Side chains at the interface of a nanobody and CSON005129

The surface this nanobody covers on CSON005129, a protein from Culicoides sonorensis, is a stretch of beta strands with both greasy and polar side chains, bordered by an acidic loop and the edge of a helix. Nothing here comes from the lab: the structures and the effect of each mutant are all computer predictions.

Target sequence: MSLKSDSMWPRITSEFKKSDPNHRSLTAIFQFNVKRNGQLRKIITIDCKNLTIKDGAVEDPDAILFIEDDALINCAKREATILQSIKDKKASVTGDLDLFQKLSDKFPKKH

Starting nanobody: EVQLVESGGGVVQPGGSLRLSCVASRIDFPKIIFAWYRQTPGNQRDWLATIPKRGRAKYADSVKGRFTVSRDNAKNTVYLQMNSLRPEDTALYYCRDTRDAYWGQGTLVTVSS

Backbone model:
């Protein structure tokens, strides 16, 4: 079955096509481990340095977000925060949490 | 199933040092990226440091310069060396296998004068 968050990744790809690769303020590598009902369903890695998105994990991400699918889409819609999702036991983070705030700031606030 | 056991916590005066250990079992240890976290009551677990397979560790700004991580693949152990401890470092300290949500039981560090 598809995930609610599946709509996010093509939007991020589109935003990468608009970016100037020579003037990036955020160059971190982000891994998203997306779960549904506690089961890992998808891993997506966003590389802001090379402006790529790939399926699967990478060896040395700067940050990893472990998150339930519904919590992830709610964060993208600004109906929740990552911190609230962590408090609700729907998410956890390895790496600097501020990196995810910086990532959110780079993308339009729509959906 | 993976087991992670933290140890080395205790009571120390401000300015003191402690070394925490995390022994991992049932795991392909050299292939695992580990992390250290801490938690105060009523709060979430805060990331402190990441121990890579190879290369340089990463640290949260709050502990950079004071805390150092290392690993010993022969002993299946990761370490957290904590120096210049402050009362704000009082917490339950956890290690984590970053592939999944496996956590240790935690070891308590108390920094008080």
């Amino acid at each position: 079955m598809s995930l609610k968050s599946d709509s996010m990744w093509p939007r991020i790809t589109s935003e990468f096509k608009k970016s100037d690769p020579n003037h990036r303020s955020l160059t971190a590598i982000f891994q998203f481990n997306v779960k549904r009902n506690g089961q890992l369903r998808k891993i997506i890695t966003i590389d802001c340095k090379n402006l790529t998105i790939k399926d699967g994990a990478v060896e040395d991400p700067d940050a990893i977000l472990f998150i339930e699918d519904d919590a992830l889409i709610n964060c993208a819609k600004r109906e929740a925060t990552i911190l609230q999702s962590i408090k609700d036991k729907k998410a956890s983070v390895t790496g600097d949490l501020d990196l995810f705030q910086k990532l959110s700031d780079k993308f339009p606030k729509k959906h | 199933e993976v087991q992670l056991v933290e140890s080395g916590g205790g009571v120390v005066q401000p300015g003191g040092s402690l070394r925490l250990s995390c022994v991992a079992s049932r795991i392909d240890f050299p292939k695992i990226i580990f992390a250290w976290y801490r938690q105060t009551p009523g709060n979430q677990r805060d990331w402190l440091a990441t121990i890579p397979k190879r290369g340089r560790a990463k640290y949260a700004d709050s502990v950079k310069g004071r805390f150092t991580v290392s690993r010993d693949n022969a002993k299946n152990t990761v370490y957290l060396q904590m120096n210049s401890l402050r009362p704000e470092d009082t917490a339950l300290y956890y290690c984590r296998d970053t592939r999944d949500a496996y956590w240790g039981q935690g070891t308590l560090v108390t920094v008080s004068s």

Numbering runs straight along each chain, with no antibody scheme. At the start, the binder's CDR2 faces the acidic loop (target Glu59 to Asp62), and its CDR3 lies on target Ile64 and Phe66. Framework Tyr37 and Trp47 cover target Val93 to Gly95, while framework Gln44 rests on target Ile86. A script picks the replacements, all in the binder, and each mutant is compared with the parent sequence, meaning the best design so far.

1. I33V+T98I. Ile33 in CDR1 grazes target Glu59, and Thr98 in CDR3 packs against target Ile64. The I33V+T98I variant shows far poorer predicted binding and is dropped. There is no reliable model of the complex to inspect. Both replacements look mild, one removing a carbon and the other trading a hydroxyl for more hydrocarbon, and their effects cannot be separated.

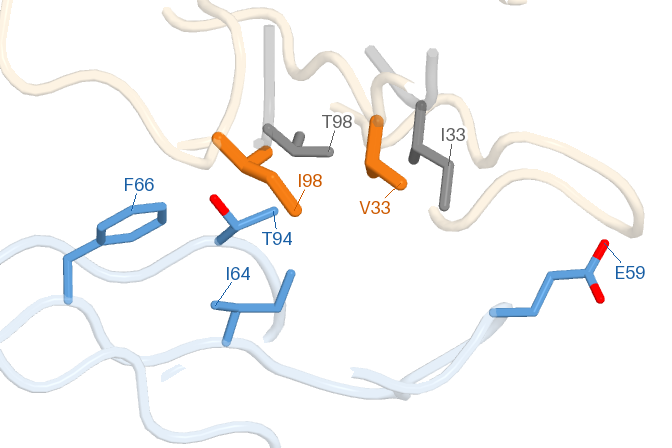
T98I and I33V near target Glu59, Ile64, Phe66 and Thr94, with old side chains in gray, new ones in orange and target residues in blue. These views use one predicted model apiece and draw its polar contacts as dashes; the discussion ignores those that don't recur across predictions.

2. K53R+D100N. Lys53 in CDR2 lies against target Glu59, and Asp100 in CDR3 just reaches target Phe66. Once K53R+D100N is made, the predicted interaction is preserved, and the parent sequence stays. Arg53 adds a salt bridge to Glu59, Asn100 has no lasting contact, and binder Ala101 settles against Phe66. An exposed salt bridge competes with water, which may be why it brings no net gain.

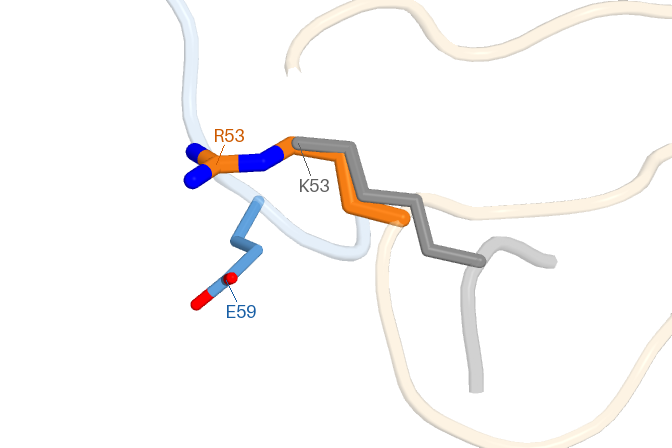
K53R beside target Glu59.

3. Let's talk about I33V+K58A. Ile33 brushes target Glu59, while Lys58 in CDR2 forms salt bridges with target Asp60 and Asp62 and hydrogen-bonds to the backbone of target Pro61. The pair badly hurts predicted binding, leaves no dependable pose and is discarded. Removing the lysine's charge is a plausible cause, but I33V is also in mutant 1, so it remains a suspect.

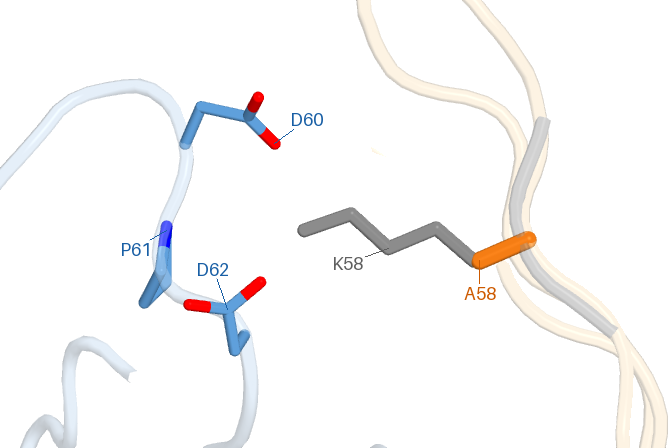
K58A, superimposed on the parent pose, with target Asp60, Pro61 and Asp62.

4. K53L+T98Q. Lys53 rests on target Glu59 and Thr98 on target Ile64. With this mutant, predicted target binding is enhanced, and it becomes the parent sequence. Leu53 packs on Glu59, and their backbones hydrogen-bond. Gln98 touches and hydrogen-bonds to target Thr94. Binder Ile33, Pro52 and Lys58 also close in on the acidic loop. Glutamine's longer reach and a snugger CDR2 could both contribute.

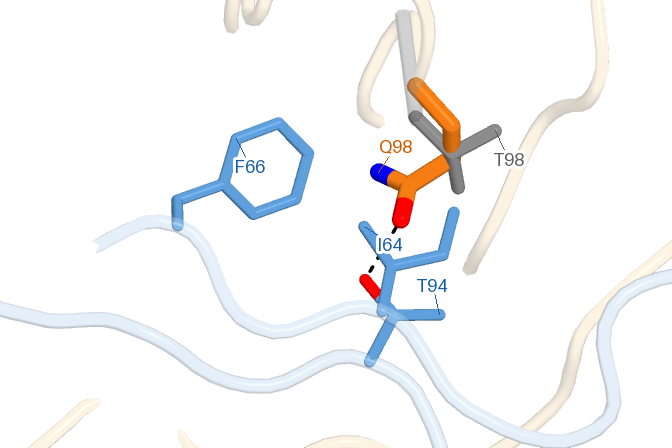
T98Q with target Ile64, Phe66 and Thr94.

5. R99Y+D100Y. In CDR3, Arg99 only skims target Asn33, and Asp100 now has no regular partner. The R99Y+D100Y variant shows far better predicted binding and is carried forward. Tyr99 packs against target Leu40, Ile43 and Ala57, and its backbone hydrogen-bonds to Asn33. Tyr100 merely grazes target Lys35 and Leu40. Binder Arg96 gains a hydrogen bond to target Thr94, while Tyr37 loses one to the backbone of target Val93. A ring covering a greasy patch is the likeliest explanation, though neither tyrosine is tested alone.

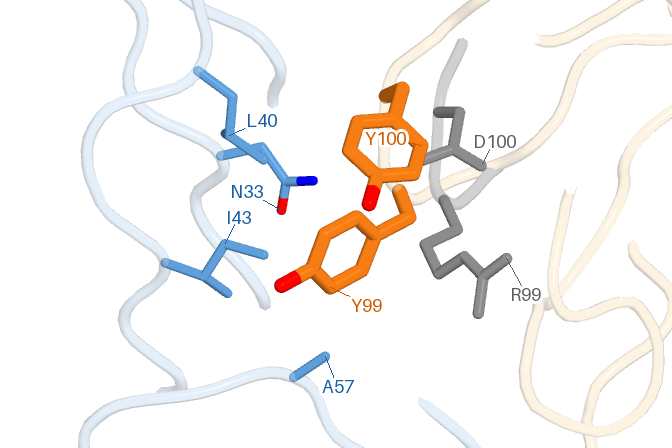
R99Y and D100Y with target Asn33, Leu40, Ile43 and Ala57.

6. Y99W. Tyr99 covers target Leu40, Ile43 and Ala57, with its backbone bonded to target Asn33. Once Y99W is made, the predicted interaction is undermined, so tyrosine stays. Trp99 keeps Ile43 and Ala57 but loses Leu40 and the hydrogen bond. The larger ring seems to sit less comfortably in this version of the loop.

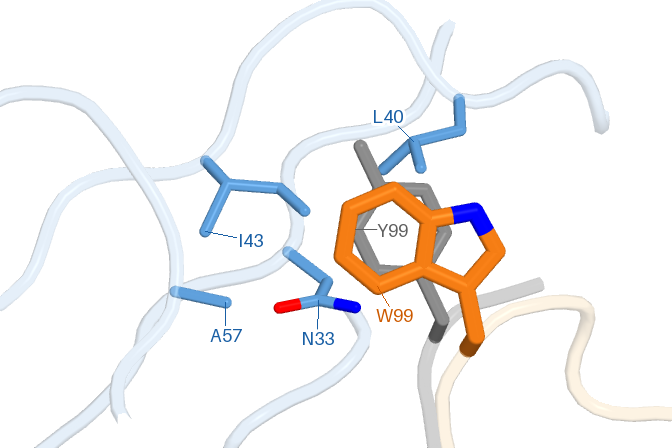
Y99W with target Asn33, Leu40, Ile43 and Ala57.

7. Let's talk about P52G+Q98A. Pro52 in CDR2 leans on target Asp60. Gln98 now lies across target Ile64, Phe66 and Thr94, hydrogen-bonding to the last. The replacements hurt predicted binding severely and are not kept. Gly52 has no lasting contact, and Ala98 only brushes the strands. Binder Ile33 and Leu53 loosen their hold on target Glu59, and salt bridges gained by binder Arg56 and Lys58 do not compensate. A floppier CDR2, a gap at position 98, or both could be responsible.

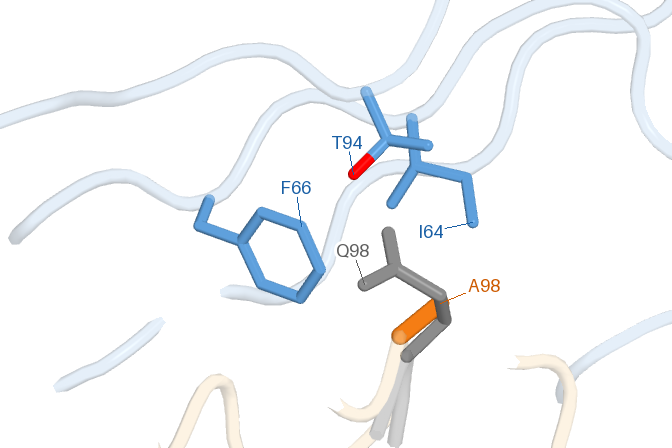
Q98A with target Ile64, Phe66 and Thr94.

8. A101G. Ala101 in CDR3 packs against target Phe66. With mutant A101G, predicted target binding is enhanced, making it the new parent sequence. Gly101 hardly reaches Phe66, and binder Arg96 loses its hydrogen bond to target Thr94 and comes near the similarly charged target Lys35. These contacts do not explain the gain. Perhaps glycine allows CDR3 a more favorable backbone shape.

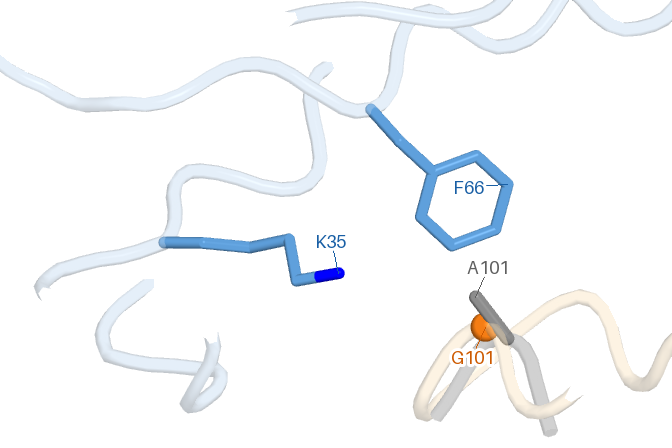
A101G with target Lys35 and Phe66.

9. L53Q. Leu53 packs on target Glu59, and the two share a backbone hydrogen bond. The L53Q variant shows essentially unchanged predicted binding, and leucine is retained. Gln53 still touches Glu59, although the hydrogen bond goes, along with some packing by binder Ile33, Pro52 and Arg54 on the acidic loop. Position 53 apparently does not need a hydrophobic side chain.

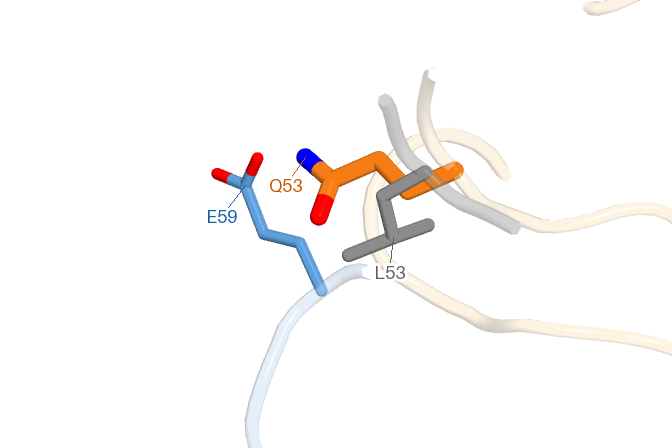
L53Q beside target Glu59.

10. Q98H. Gln98 spans target Ile64, Phe66 and Thr94, hydrogen-bonding to Thr94 and, through its own backbone, to target Asn33. Once Q98H is made, the predicted interaction is sharply undermined, and the mutant is dropped. His98 keeps Ile64 and the backbone bond but loses Phe66 and Thr94. Being polar is evidently not enough, and a rigid ring probably cannot follow the path of glutamine's flexible chain.

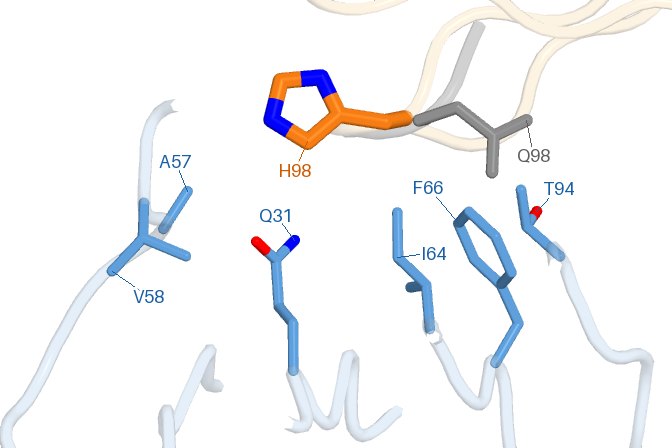
Q98H among target Gln31, Ala57, Val58, Ile64, Phe66 and Thr94.

11. Let's talk about R96L. Arg96, at the base of CDR3, packs on target Phe66 and hydrogen-bonds to target Ser92, with target Lys35 nearby. The replacement greatly hurts predicted binding and is set aside, with no trustworthy pose. Leucine removes the clash of charges with Lys35, but it is shorter and its side chain cannot hydrogen-bond. Arginine's reach and polar tip likely outweigh the repulsion.

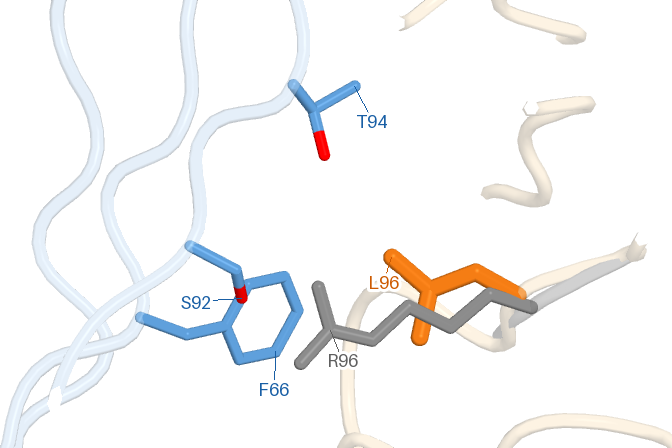
R96L, superimposed on the parent pose, with target Phe66, Ser92 and Thr94.

12. D97Y+Y99I. Asp97 in CDR3 makes glancing contact with target Phe66, and Tyr99 occupies the patch of target Leu40, Ile43 and Ala57. For this mutant, predicted target binding is greatly diminished, and the parent sequence stands. The complex cannot be placed with confidence. Isoleucine may cover the patch poorly, or a bulky Tyr97 may distort the loop.

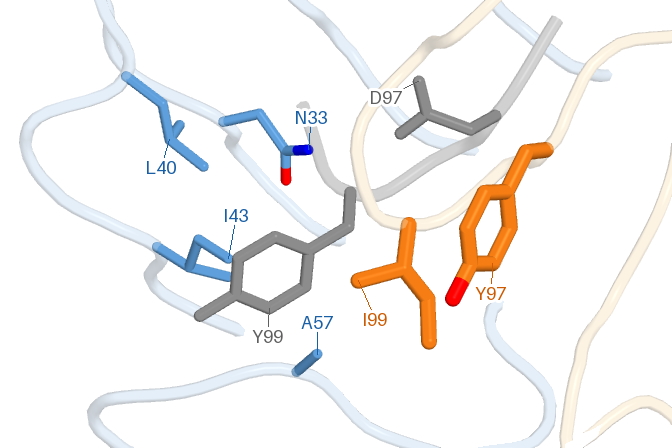
Y99I and D97Y with target Asn33, Leu40, Ile43 and Ala57.

13. R54S+Y99W. Arg54 in CDR2 packs and forms a salt bridge with target Glu59, while Tyr99 lies on its greasy patch. The R54S+Y99W variant shows about the same predicted binding and is not adopted. Ser54 touches and hydrogen-bonds to target Asp60. Unlike in mutant 6, Trp99 keeps all the tyrosine's contacts, including target Leu40 and Asn33. Tryptophan's fit seems to depend on context, with either Gly101 or Ser54 possibly making the difference.

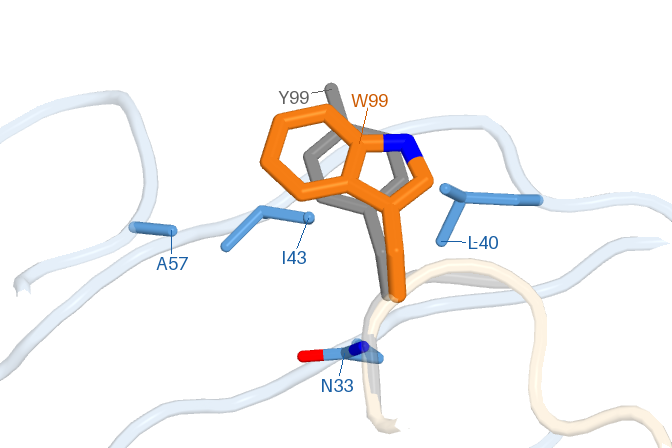
Y99W, here accompanied by R54S, with target Asn33, Leu40, Ile43 and Ala57.

14. L53N+G101F. Leu53 sits against target Glu59, and Gly101 is just within reach of target Phe66. Once L53N+G101F is made, the predicted interaction is badly undermined, no convincing pose emerges, and neither replacement is kept. Position 53 tolerates glutamine and position 101 prefers glycine to alanine, so crowding by Phe101 is my guess, though it is not tested alone.

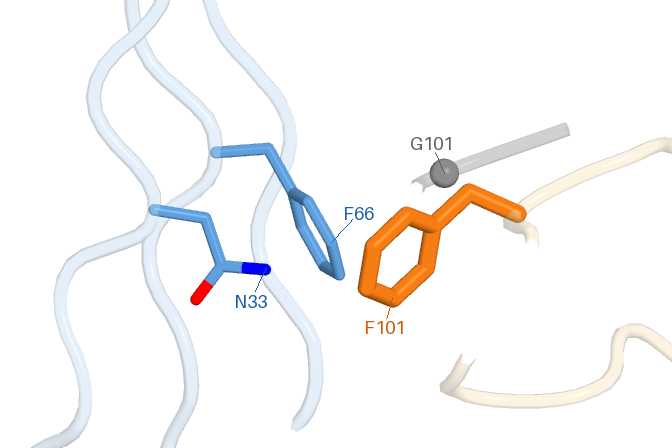
G101F with target Asn33 and Phe66.

15. Let's talk about R54G. Arg54 lies along target Glu59 and pairs with its charge. Removing that side chain doesn't appreciably change predicted binding, and the parent sequence stays. Gly54 only grazes target Glu59 and Asp60. Together with mutant 13, this suggests that the salt bridge contributes little.

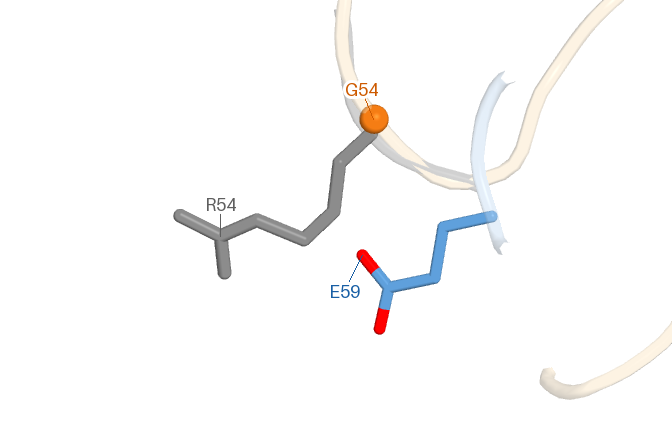
R54G beside target Glu59.

16. P52A+R96Q. Pro52 rests on target Asp60, and Arg96 contacts target Phe66 and Ser92. With this mutant, predicted target binding is diminished, so it is dropped. Gln96 keeps the hydrogen bond to Ser92 but loses Phe66. Ala52 only brushes target Glu59, and binder Leu53 loses its backbone bond there. Extra framework contacts with target Lys87, Val93 and Thr94 do not make up the difference. The retained Ser92 bond may be why this fares less badly than R96L, but either replacement could cause the decline.

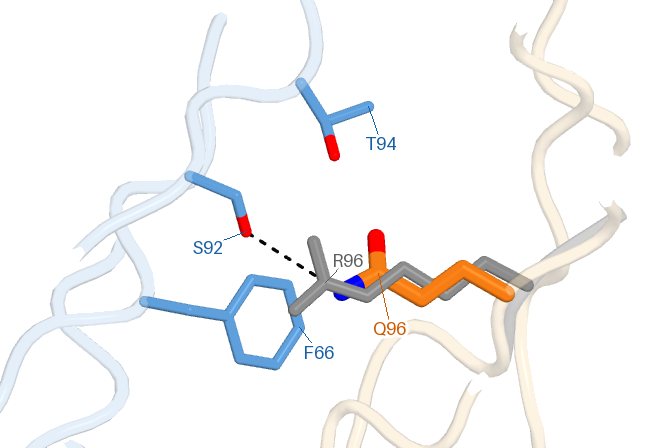
R96Q with target Phe66, Ser92 and Thr94.

17. R54G+Q98V. Arg54 pairs with target Glu59, and Gln98 packs on target Ile64, Phe66 and Thr94. The R54G+Q98V variant shows poorer predicted binding and is not kept. Val98 preserves the packing and the backbone bond to target Asn33 but cannot hydrogen-bond to Thr94. Gly54 has no stable partner, and binder Pro52 and Leu53 lose contacts with the acidic loop. Since R54G alone is neutral, the loss of glutamine's amide is the likely cause.

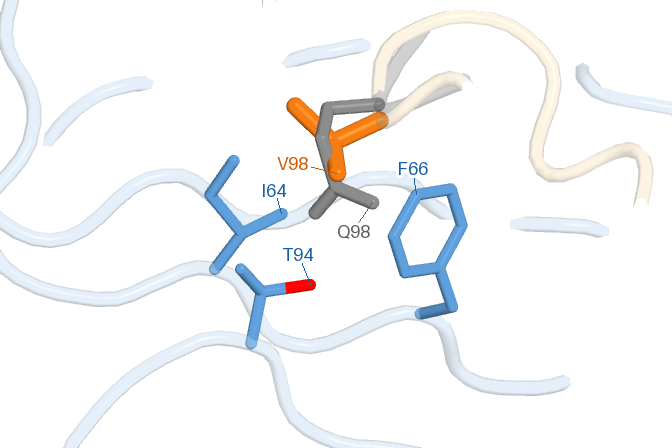
Q98V with target Ile64, Phe66 and Thr94.

The best design overall is mutant 8, carrying K53L+T98Q+R99Y+D100Y+A101G. Its modelled interface is confident, and it is predicted to bind far better than the starting nanobody.

Final nanobody: EVQLVESGGGVVQPGGSLRLSCVASRIDFPKIIFAWYRQTPGNQRDWLATIPLRGRAKYADSVKGRFTVSRDNAKNTVYLQMNSLRPEDTALYYCRDQYYGYWGQGTLVTVSS

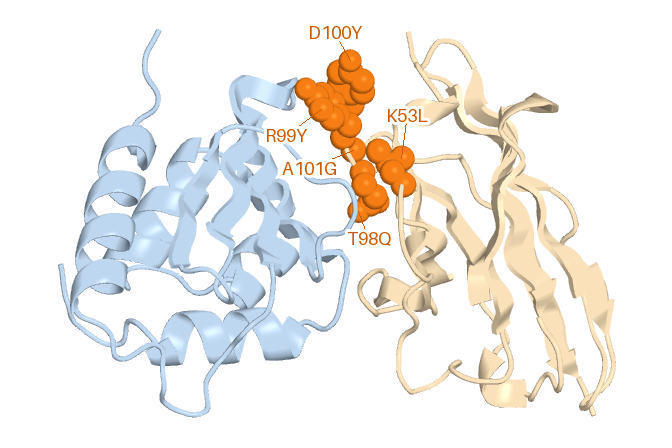
The whole final complex, with the target in pale blue, the binder in pale orange and the side chains that differ from the start as orange spheres.

So what does this target want? The predictions favor a CDR3 closely fitted to the strands. They favor arginine at binder position 96, reaching target Phe66 and Ser92, and glutamine at 98, packing on target Ile64 and Phe66 while hydrogen-bonding to target Thr94. Position 99 suits an aromatic ring over target Leu40, Ile43 and Ala57, with tyrosine more dependable than tryptophan. Glycine is preferred at 101, while Tyr100 has no clear role of its own.

At the acidic loop, binder positions 53 and 54 tolerate several side chains and need no positive charge. Binder Ile33, Pro52 and Lys58 are worth keeping, although they are only changed in pairs with other positions. Framework Tyr37, Gln44 and Trp47 also contact the target but are untested. The predictions argue against leucine at 96, against histidine or a small nonpolar side chain at 98, and, less certainly, against bulk at 97 or 101.